Student: How does an antibody grip a mostly helical patch where alanines and glycine offer little to hold, while asparagines and acidic side chains need polar partners? The target is endoribonuclease L-PSP from Bacillota: MSIRIISTVKAPGAVGPYSQAVKAGDFLFASGQLGINPATGKLPDGAAAQAEQSLKNVGAILQDAGVSYDDVVKTTVYLSNMNDFGAVNAVYASFFKKTLPARSCVEIGKLPMNGDVEVEVVAYCK

The starting Fv is: VH: QVQLVQSGAEVKKPGASVKVSCKASGYNVINTNTHWVRQAPGQGLEWMGYINMGTGQTKYNEKFKGKATMTSDTSASTAYMELSSLRSDDTAVYYCARKNIYTTKMDYWGQGTTVTVSS VL: DIVMTQSPSTLSASVGDRVTITCKASQSILFLLAWYQQKPGKAPKLLISDASKLHSGVPSRFSGSGSGTEFTLTISSLQPDDFATYFCQQAFRYPWTFGQGTKLEIK

Computed backbone of the complex, before any changes:
Amino acid sequence: MSIRIISTVKAPGAVGPYSQAVKAGDFLFASGQLGINPATGKLPDGAAAQAEQSLKNVGAILQDAGVSYDDVVKTTVYLSNMNDFGAVNAVYASFFKKTLPARSCVEIGKLPMNGDVEVEVVAYCK
Amino acid sequence: QVQLVQSGAEVKKPGASVKVSCKASGYNVINTNTHWVRQAPGQGLEWMGYINMGTGQTKYNEKFKGKATMTSDTSASTAYMELSSLRSDDTAVYYCARKNIYTTKMDYWGQGTTVTVSS
Amino acid sequence: DIVMTQSPSTLSASVGDRVTITCKASQSILFLLAWYQQKPGKAPKLLISDASKLHSGVPSRFSGSGSGTEFTLTISSLQPDDFATYFCQQAFRYPWTFGQGTKLEIK
């Protein structure tokens, strides 16, 4: 089993002891993506805007690894507030259309930077 | 049938407070937000914020922080909005509207409460 | 804040006409756009959510389209009951904001 580190400037850089993603064998494990704009380092206001940016950040990582949203097999959606589920889910649906990944969606105590949304994915690399 | 019934019209002097109620019926409020929207005479619609009817959690439009206070009584299926330190430019119709937390839409609205502030 | 701009501000039309109202956002809101109808002295009534989803009980002559920054509400064959003011509203970012309204009047 080979291990390859994924790093791209098109997603928020790692600011601690972790990788943006790791490819292990046929699977890509991406770190949870906050809705941080990689150019400004800031979160946009609102869960829908953060979900869009989070999923764009996921897309940048996937692209660097040579795969797409259609190769994602598992997502985990972390919400600071379940009241935001409707808006986040609507945005999420615009990125996952063909093969829908298995999904967990949970409300948690707090995200870094007081973020509203974080999305974590696992992709199958063929 | 889903229904939101608001308290009646209010006439107030500048500096007073008013508390508008919004009673829900025909659905379980626990997974819903009650949104508040105002409409000044001859004007468009302004979103003021929401309260989660299950948890009491609020979100305010920054423009109305300090002016509006949203509360709820989950067991009575009723949301409240209090406006403080009333001024003549607070004269408006105030609407409540339901949103299921799992959707993006304000699908049912109360009939509106007219608040008039005059000396 | 995201500014929602409707055009036209006032529209005169006859029963049976096809009418189109446009709504422009100052930045992309994806498809998170709702349309409301309001008659004088009445609460707004939801017509369309998520740009194109017809709300339950709304006549099929109403339709919505668009994404990003430009959206349209179309009434395919205007009925007497349709003379009202129409508002768009973005649900993409707080604070939620409405267009200034389009008054649809009988010609």
């Amino acid at each position: 089993m080979s291990i390859r580190i994924i790093s791209t400037v098109k997603a928020p850089g790692a600011v601690g002891p972790y990788s943006q993603a790791v490819k292990a064998g046929d699977f890509l494990f991406a770190s949870g993506q906050l809705g941080i704009n990689p150019a400004t380092g800031k979160l946009p206001d609102g869960a829908a805007a953060q979900a869009e940016q989070s999923l764009k950040n996921v897309g940048a990582i996937l692209q660097d690894a040579g795969v797409s949203y259609d190769d994602v097999v598992k997502t985990t959606v972390y919400l600071s507030n379940m009241n935001d589920f409707g808006a986040v889910n609507a945005v999420y649906a615009s990125f996952f259309k063909k093969t829908l990944p298995a999904r967990s969606c949970v409300e948690i105590g707090k995200l870094p930077m007081n973020g509203d949304v974080e999305v974590e994915v696992v992709a199958y690399c063929k | 049938q889903v229904q939101l019934v608001q308290s009646g019209a209010e006439v107030k002097k500048p500096g007073a407070s008013v508390k508008v109620s919004c009673k829900a019926s025909g659905y379980n409020v626990i997974n819903t937000n009650t949104h508040w929207v105002r409409q000044a005479p001859g004007q468009g619609l302004e979103w003021m914020g929401y309260i989660n009817m299950g948890t009491g959690q609020t979100k305010y439009n920054e423009k109305f922080k300090g002016k509006a206070t949203m509360t709820s009584d989950t067991s009575a299926s009723t949301a409240y909005m209090e406006l403080s330190s009333l001024r003549s430019d607070d004269t408006a119709v105030y609407y409540c509207a339901r949103k299921n937390i799992y959707t993006t839409k304000m699908d049912y609205w109360g009939q509106g409460t007219t608040v008039t502030v005059s000396s | 804040d995201i500014v929602m701009t409707q055009s036209p501000s006032t529209l005169s039309a006859s029963v049976g006409d096809r009418v189109t109202i446009t709504c422009k956002a100052s930045q992309s809101i994806l498809f998170l756009l709702a349309w409301y109808q309001q008659k004088p002295g009445k609460a707004p009534k939801l017509l369309i959510s998520d740009a194109s989803k017809l709300h339950s009980g709304v006549p099929s002559r109403f339709s919505g389209s668009g994404s990003g920054t430009e959206f349209t509400l179309t009434i395919s064959s205007l009925q007497p009951d349709d003379f009202a003011t129409y508002f768009c509203q973005q649900a993409f970012r707080y604070p939620w904001t409405f267009g200034q309204g389009t008054k649809l009047e009988i010609k």

Tutor: It has to fit a shallow surface while replacing the hydrogen bonds those polar groups make with water. Every structure and binding change here is a computed prediction, not an observation. H: and L: mark the binder's heavy and light chains, and target residues have no prefix. Numbering is sequential along each chain, following no antibody scheme. Each variant is built on and compared with the best design so far, the reference.

Student: Does H:Q57E/H:K99Q bind less or more avidly than the start?

Tutor: More avidly, the model predicts, so it becomes the reference. In CDR-H2, H:Q57 only grazes N81 and N83, whereas H:E57 hydrogen-bonds to both; a carboxylate is a good acceptor for asparagine amides. In CDR-H3, H:Q99 gives up the lysine's faint contact with N83. The new bonds are a plausible cause, but the mutations are not separated.

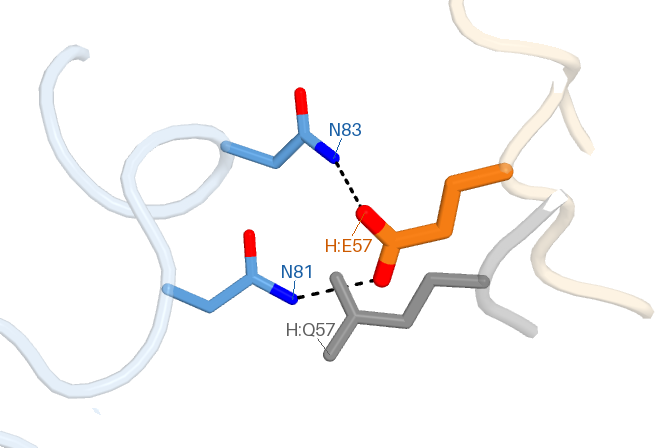
H:Q57E beside N81 and N83, with the old side chain gray, the new one orange and target residues blue. Throughout, dashed lines are the polar contacts of just the one model drawn; some don't hold up in repeat predictions, and the text doesn't count them.

Student: Does H:E57D/H:Y102F make a weaker binder?

Tutor: Not weaker, just about equivalent in the prediction, and the reference stays. The shorter aspartate loses glutamate's hydrogen bonds and merely brushes N83. In CDR-H3, H:F102 rests against F85 as tyrosine does, so that contact seems to need no hydroxyl. The contacts do not explain why the lost bonds cost so little.

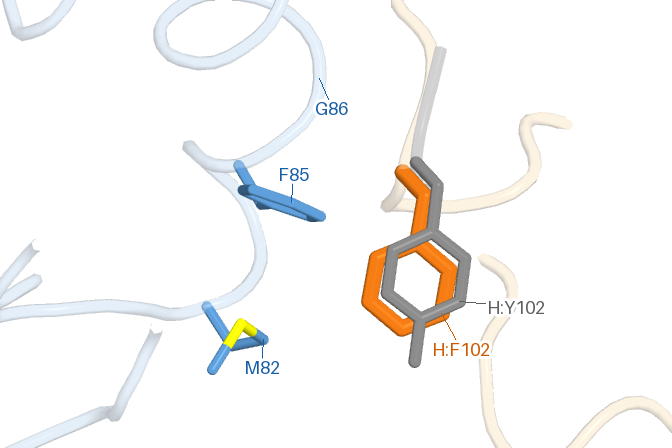
H:Y102F beside M82, F85 and G86.

Student: What does H:N52K/H:T103N do to affinity?

Tutor: It reduces predicted affinity. In CDR-H2, H:N52 hydrogen-bonds to N83; the longer lysine instead lies against N81 and forms a salt bridge with E107. Position H:103 skims G86 either way. H:N31 and H:N33 gain bonds to N83, but H:E57 loses its own, and the packing of L:F31 against S94 and L:R93 against D45 disappears. The rearrangement apparently costs more than the salt bridge returns.

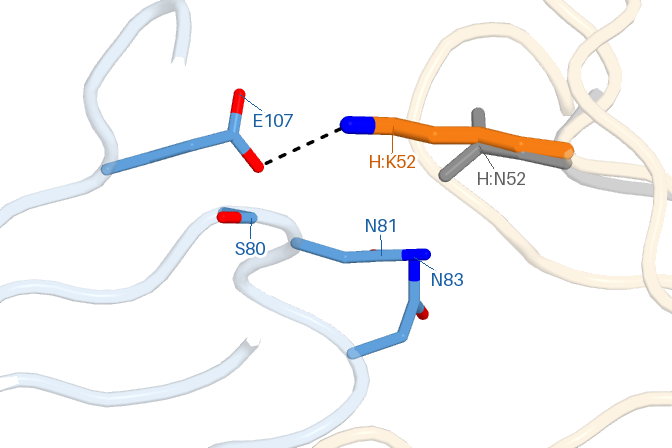
H:N52K near S80, N81, N83 and E107, with the old binder laid onto the new pose.

Student: Does H:E57M/H:T103A bind less or more avidly than the reference?

Tutor: Far less avidly, by prediction. Methionine cannot reproduce glutamate's bonds to N81 and N83, while alanine replaces a threonine that hardly reaches G86. The model finds no reliable arrangement of the complex, so blaming the lost polar group is an inference.

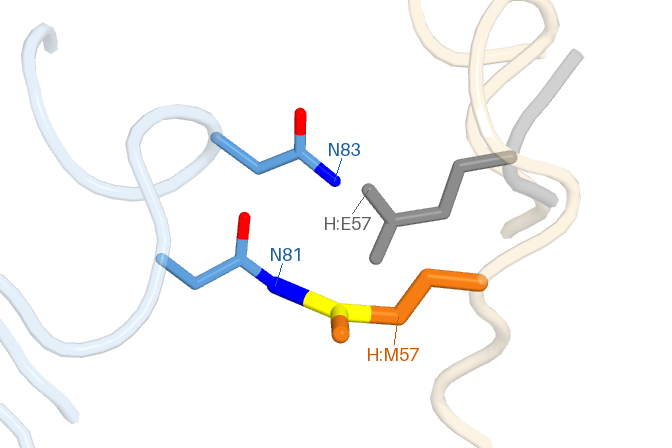
H:E57M beside N81 and N83.

Student: Is H:E57V/H:I101L a weaker binder?

Tutor: Yes, it is predicted to be much weaker, with no trustworthy placement. Valine offers the asparagines no side-chain hydrogen bond. H:I101, in CDR-H3, bonds to G86 backbone to backbone; leucine could keep that bond in principle, though its different branching might reshape the loop.

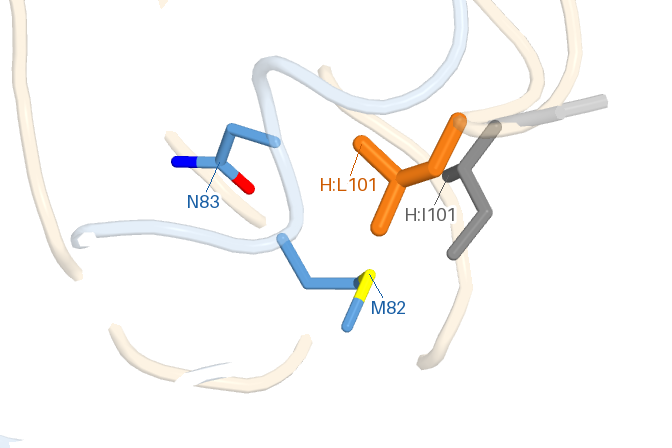
H:I101L beside M82 and N83.

Student: How does H:I101T/L:F31Y affect affinity?

Tutor: Computed affinity falls sharply, and the binding geometry is uncertain. Threonine puts a smaller, polar side chain on the residue bonded to G86. In CDR-L1, L:F31 covers A90, V91 and S94, a largely nonpolar patch where tyrosine's hydroxyl might lack room or a partner. Either mutation could be responsible.

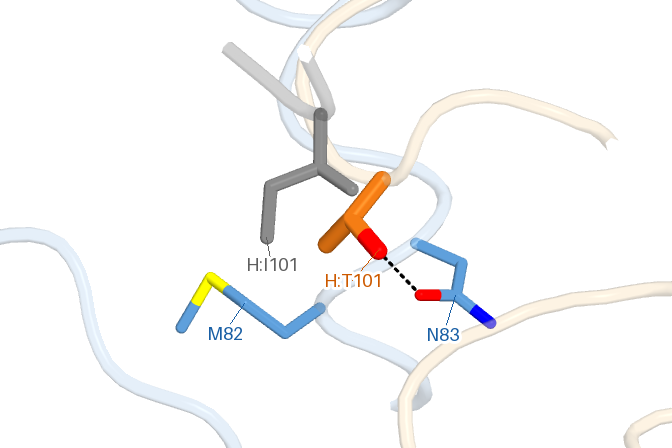
H:I101T beside M82 and N83.

Student: Is binding less or more avid with H:N33H/L:L30I?

Tutor: Far less avid in the model, which cannot place this variant dependably. In the reference, H:N33 of CDR-H1 just reaches N83, and L:L30 of CDR-L1 leans on E52 and V91. Histidine adds a rigid ring and isoleucine branches nearer the backbone, so either might fit poorly.

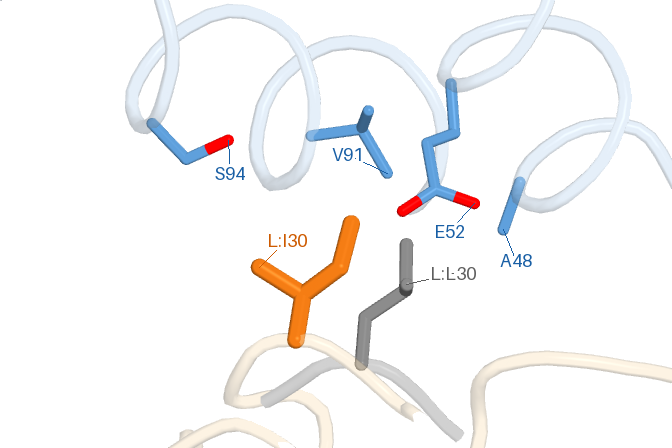
L:L30I beside A48, E52, V91 and S94.

Student: Does H:N52T/H:E57Y weaken the binder?

Tutor: Yes, greatly, according to the prediction. This replaces both the amide bonded to N83 and the carboxylate bonded to N81 and N83. Threonine and tyrosine carry hydroxyls, but perhaps at unsuitable distances. No credible pose emerges to check that.

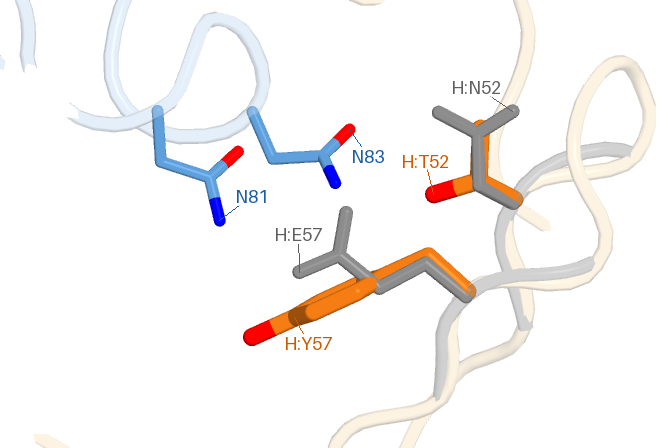
H:N52T/H:E57Y near N81 and N83, with the variant laid onto the earlier design's pose.

Student: What happens to affinity with H:Y102P/L:F31M?

Tutor: It is expected to drop steeply, and the new contacts cannot be read with confidence. The aromatic rings facing F85 and the A90, V91 and S94 patch are both gone. Proline also constrains the CDR-H3 backbone, and flexible methionine may be a poor substitute for a flat ring.

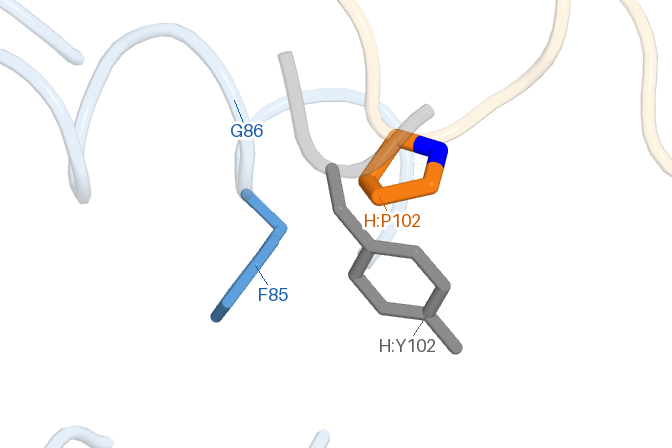
H:Y102P beside F85 and G86.

Student: Does H:N33L/L:L30S bind less or more avidly?

Tutor: Far more avidly, as modelled, making it the new reference. H:L33 settles against N83, which the asparagine only grazes. Meanwhile L:S30 gives up leucine's packing with E52 and V91, keeping a faint touch on E52. Since the light chain loses contact, H:L33 is the likelier contributor, perhaps by shielding the hydrogen bonds around N83, though it is not tested alone.

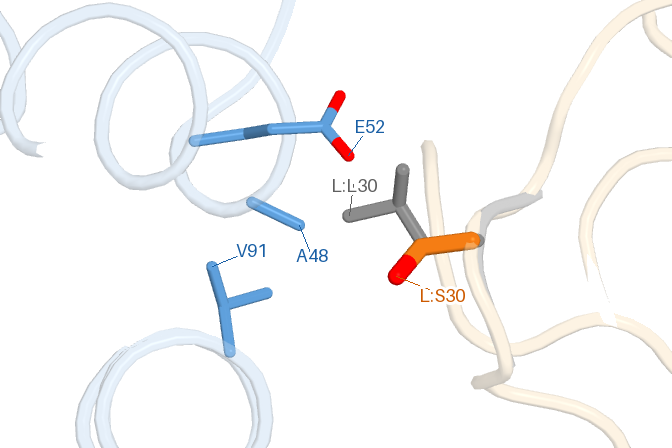
L:L30S beside A48, E52 and V91.

Student: Does H:M53F/L:F92Y make binding weaker?

Tutor: No, predicted binding is about the same, so neither mutation is kept. Position H:53 has no lasting target contact with either side chain. In CDR-L3, L:Y92 preserves the ring's fit against A48 and A49 and adds a hydrogen bond to E52, while H:T104 gains contact with G86. The new bond may only repay the cost of displacing water.

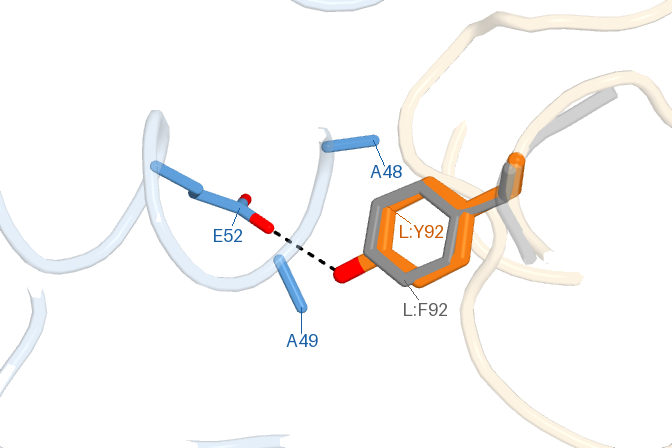
L:F92Y beside A48, A49 and E52.

Student: What does H:T103N/L:R93N do to affinity?

Tutor: It leaves computed affinity roughly alone, and the reference stands. Position H:103 still skims G86. In CDR-L3, arginine's packing and salt bridge with D45 give way to asparagine's hydrogen bonds with that residue's backbone and side chain. H:T104 also meets G86, and L:L32 meets A90. One way of engaging D45 seems to substitute for another.

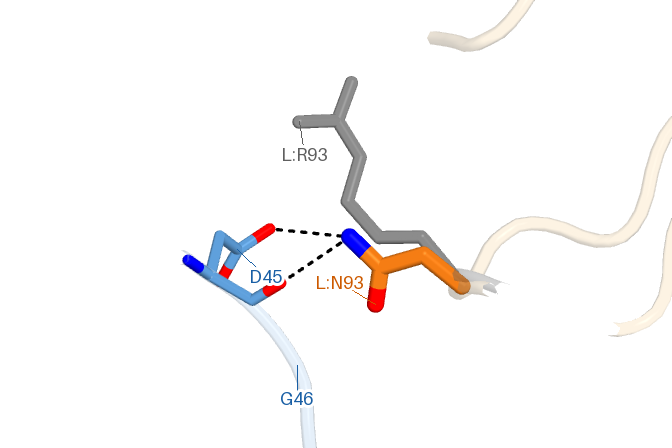
L:R93N beside D45 and G46.

Student: Is H:L33N/H:E57Q a less or more avid binder?

Tutor: Far less avid, the model says. Both positions return to their starting residues. H:N33 hydrogen-bonds to N83 in place of leucine's packing, H:Q57 bonds to N81 but not N83, and H:Y50 loses its packing against N83. This suggests that enclosing N83 snugly matters more than a hydrogen bond from H:33.

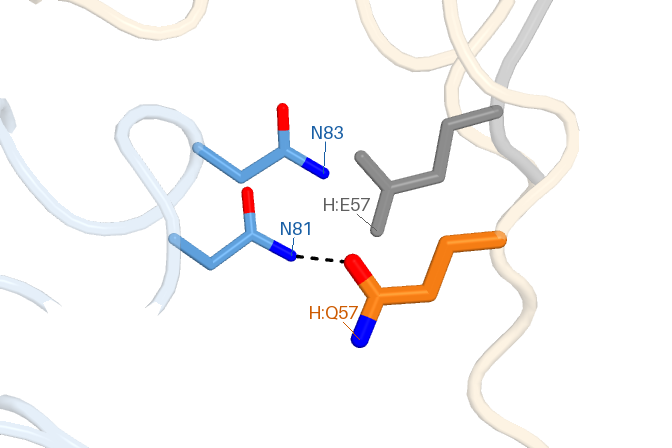
H:E57Q beside N81 and N83.

Student: Does H:E57S/L:S30L give a weaker binder?

Tutor: Not weaker; it is predicted to be stronger, and becomes the reference. Serine keeps a hydrogen bond to N83 while dropping the one to N81. The restored L:L30 presses against E52, which serine scarcely reaches, and H:T104 gains contact with G86. A charge at H:57 thus appears dispensable, though the gain could come from either mutation.

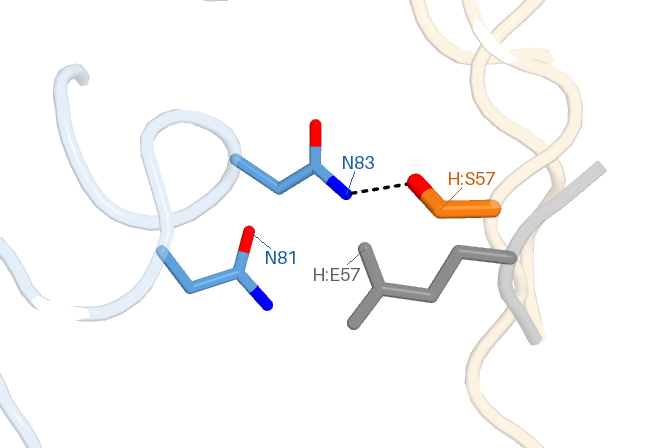
H:E57S beside N81 and N83.

Student: Which design is best overall?

Tutor: That one, which is predicted to bind far better than the start, with a confidently modelled interface. It carries H:N33L/H:Q57S/H:K99Q and the original light chain: VH: QVQLVQSGAEVKKPGASVKVSCKASGYNVINTLTHWVRQAPGQGLEWMGYINMGTGSTKYNEKFKGKATMTSDTSASTAYMELSSLRSDDTAVYYCARQNIYTTKMDYWGQGTTVTVSS VL: DIVMTQSPSTLSASVGDRVTITCKASQSILFLLAWYQQKPGKAPKLLISDASKLHSGVPSRFSGSGSGTEFTLTISSLQPDDFATYFCQQAFRYPWTFGQGTKLEIK

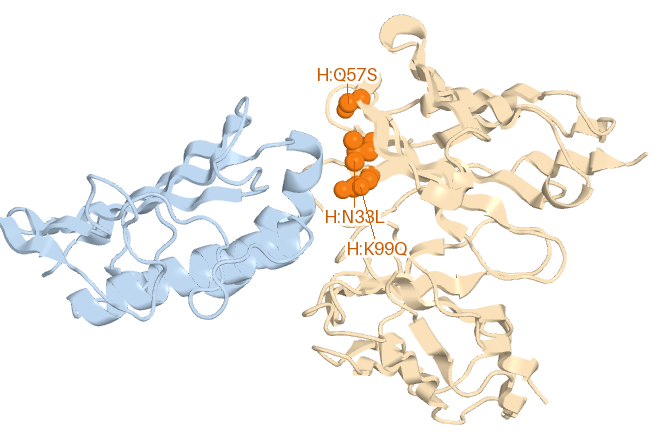
The final complex, with the target pale blue, the binder pale orange and side chains that differ from the start as orange spheres.

Student: So what does this target want from a binder?

Tutor: The predictions favor surrounding N83 with packing from H:L33 and H:Y50 and hydrogen bonds from H:Y50, H:N52 and a polar H:57, such as serine or glutamate. CDR-H3 holds the adjoining helix surface through H:I101's backbone bond to G86, an aromatic H:102 against F85, and H:T104 against G86 and A87. The light chain supplies leucine at L:30 against E52, phenylalanine at L:31 over A90 and S94, an aromatic L:92 over A48 and A49, and arginine or asparagine at L:93 for D45.

They disfavor variants with hydrophobic or aromatic residues at H:57, proline at H:102, or replacements for H:N52, H:I101 or L:F31, although each warning rests on paired mutations. An added hydrogen bond or salt bridge is no guarantee of better predicted binding, so judge it together with the packing around it.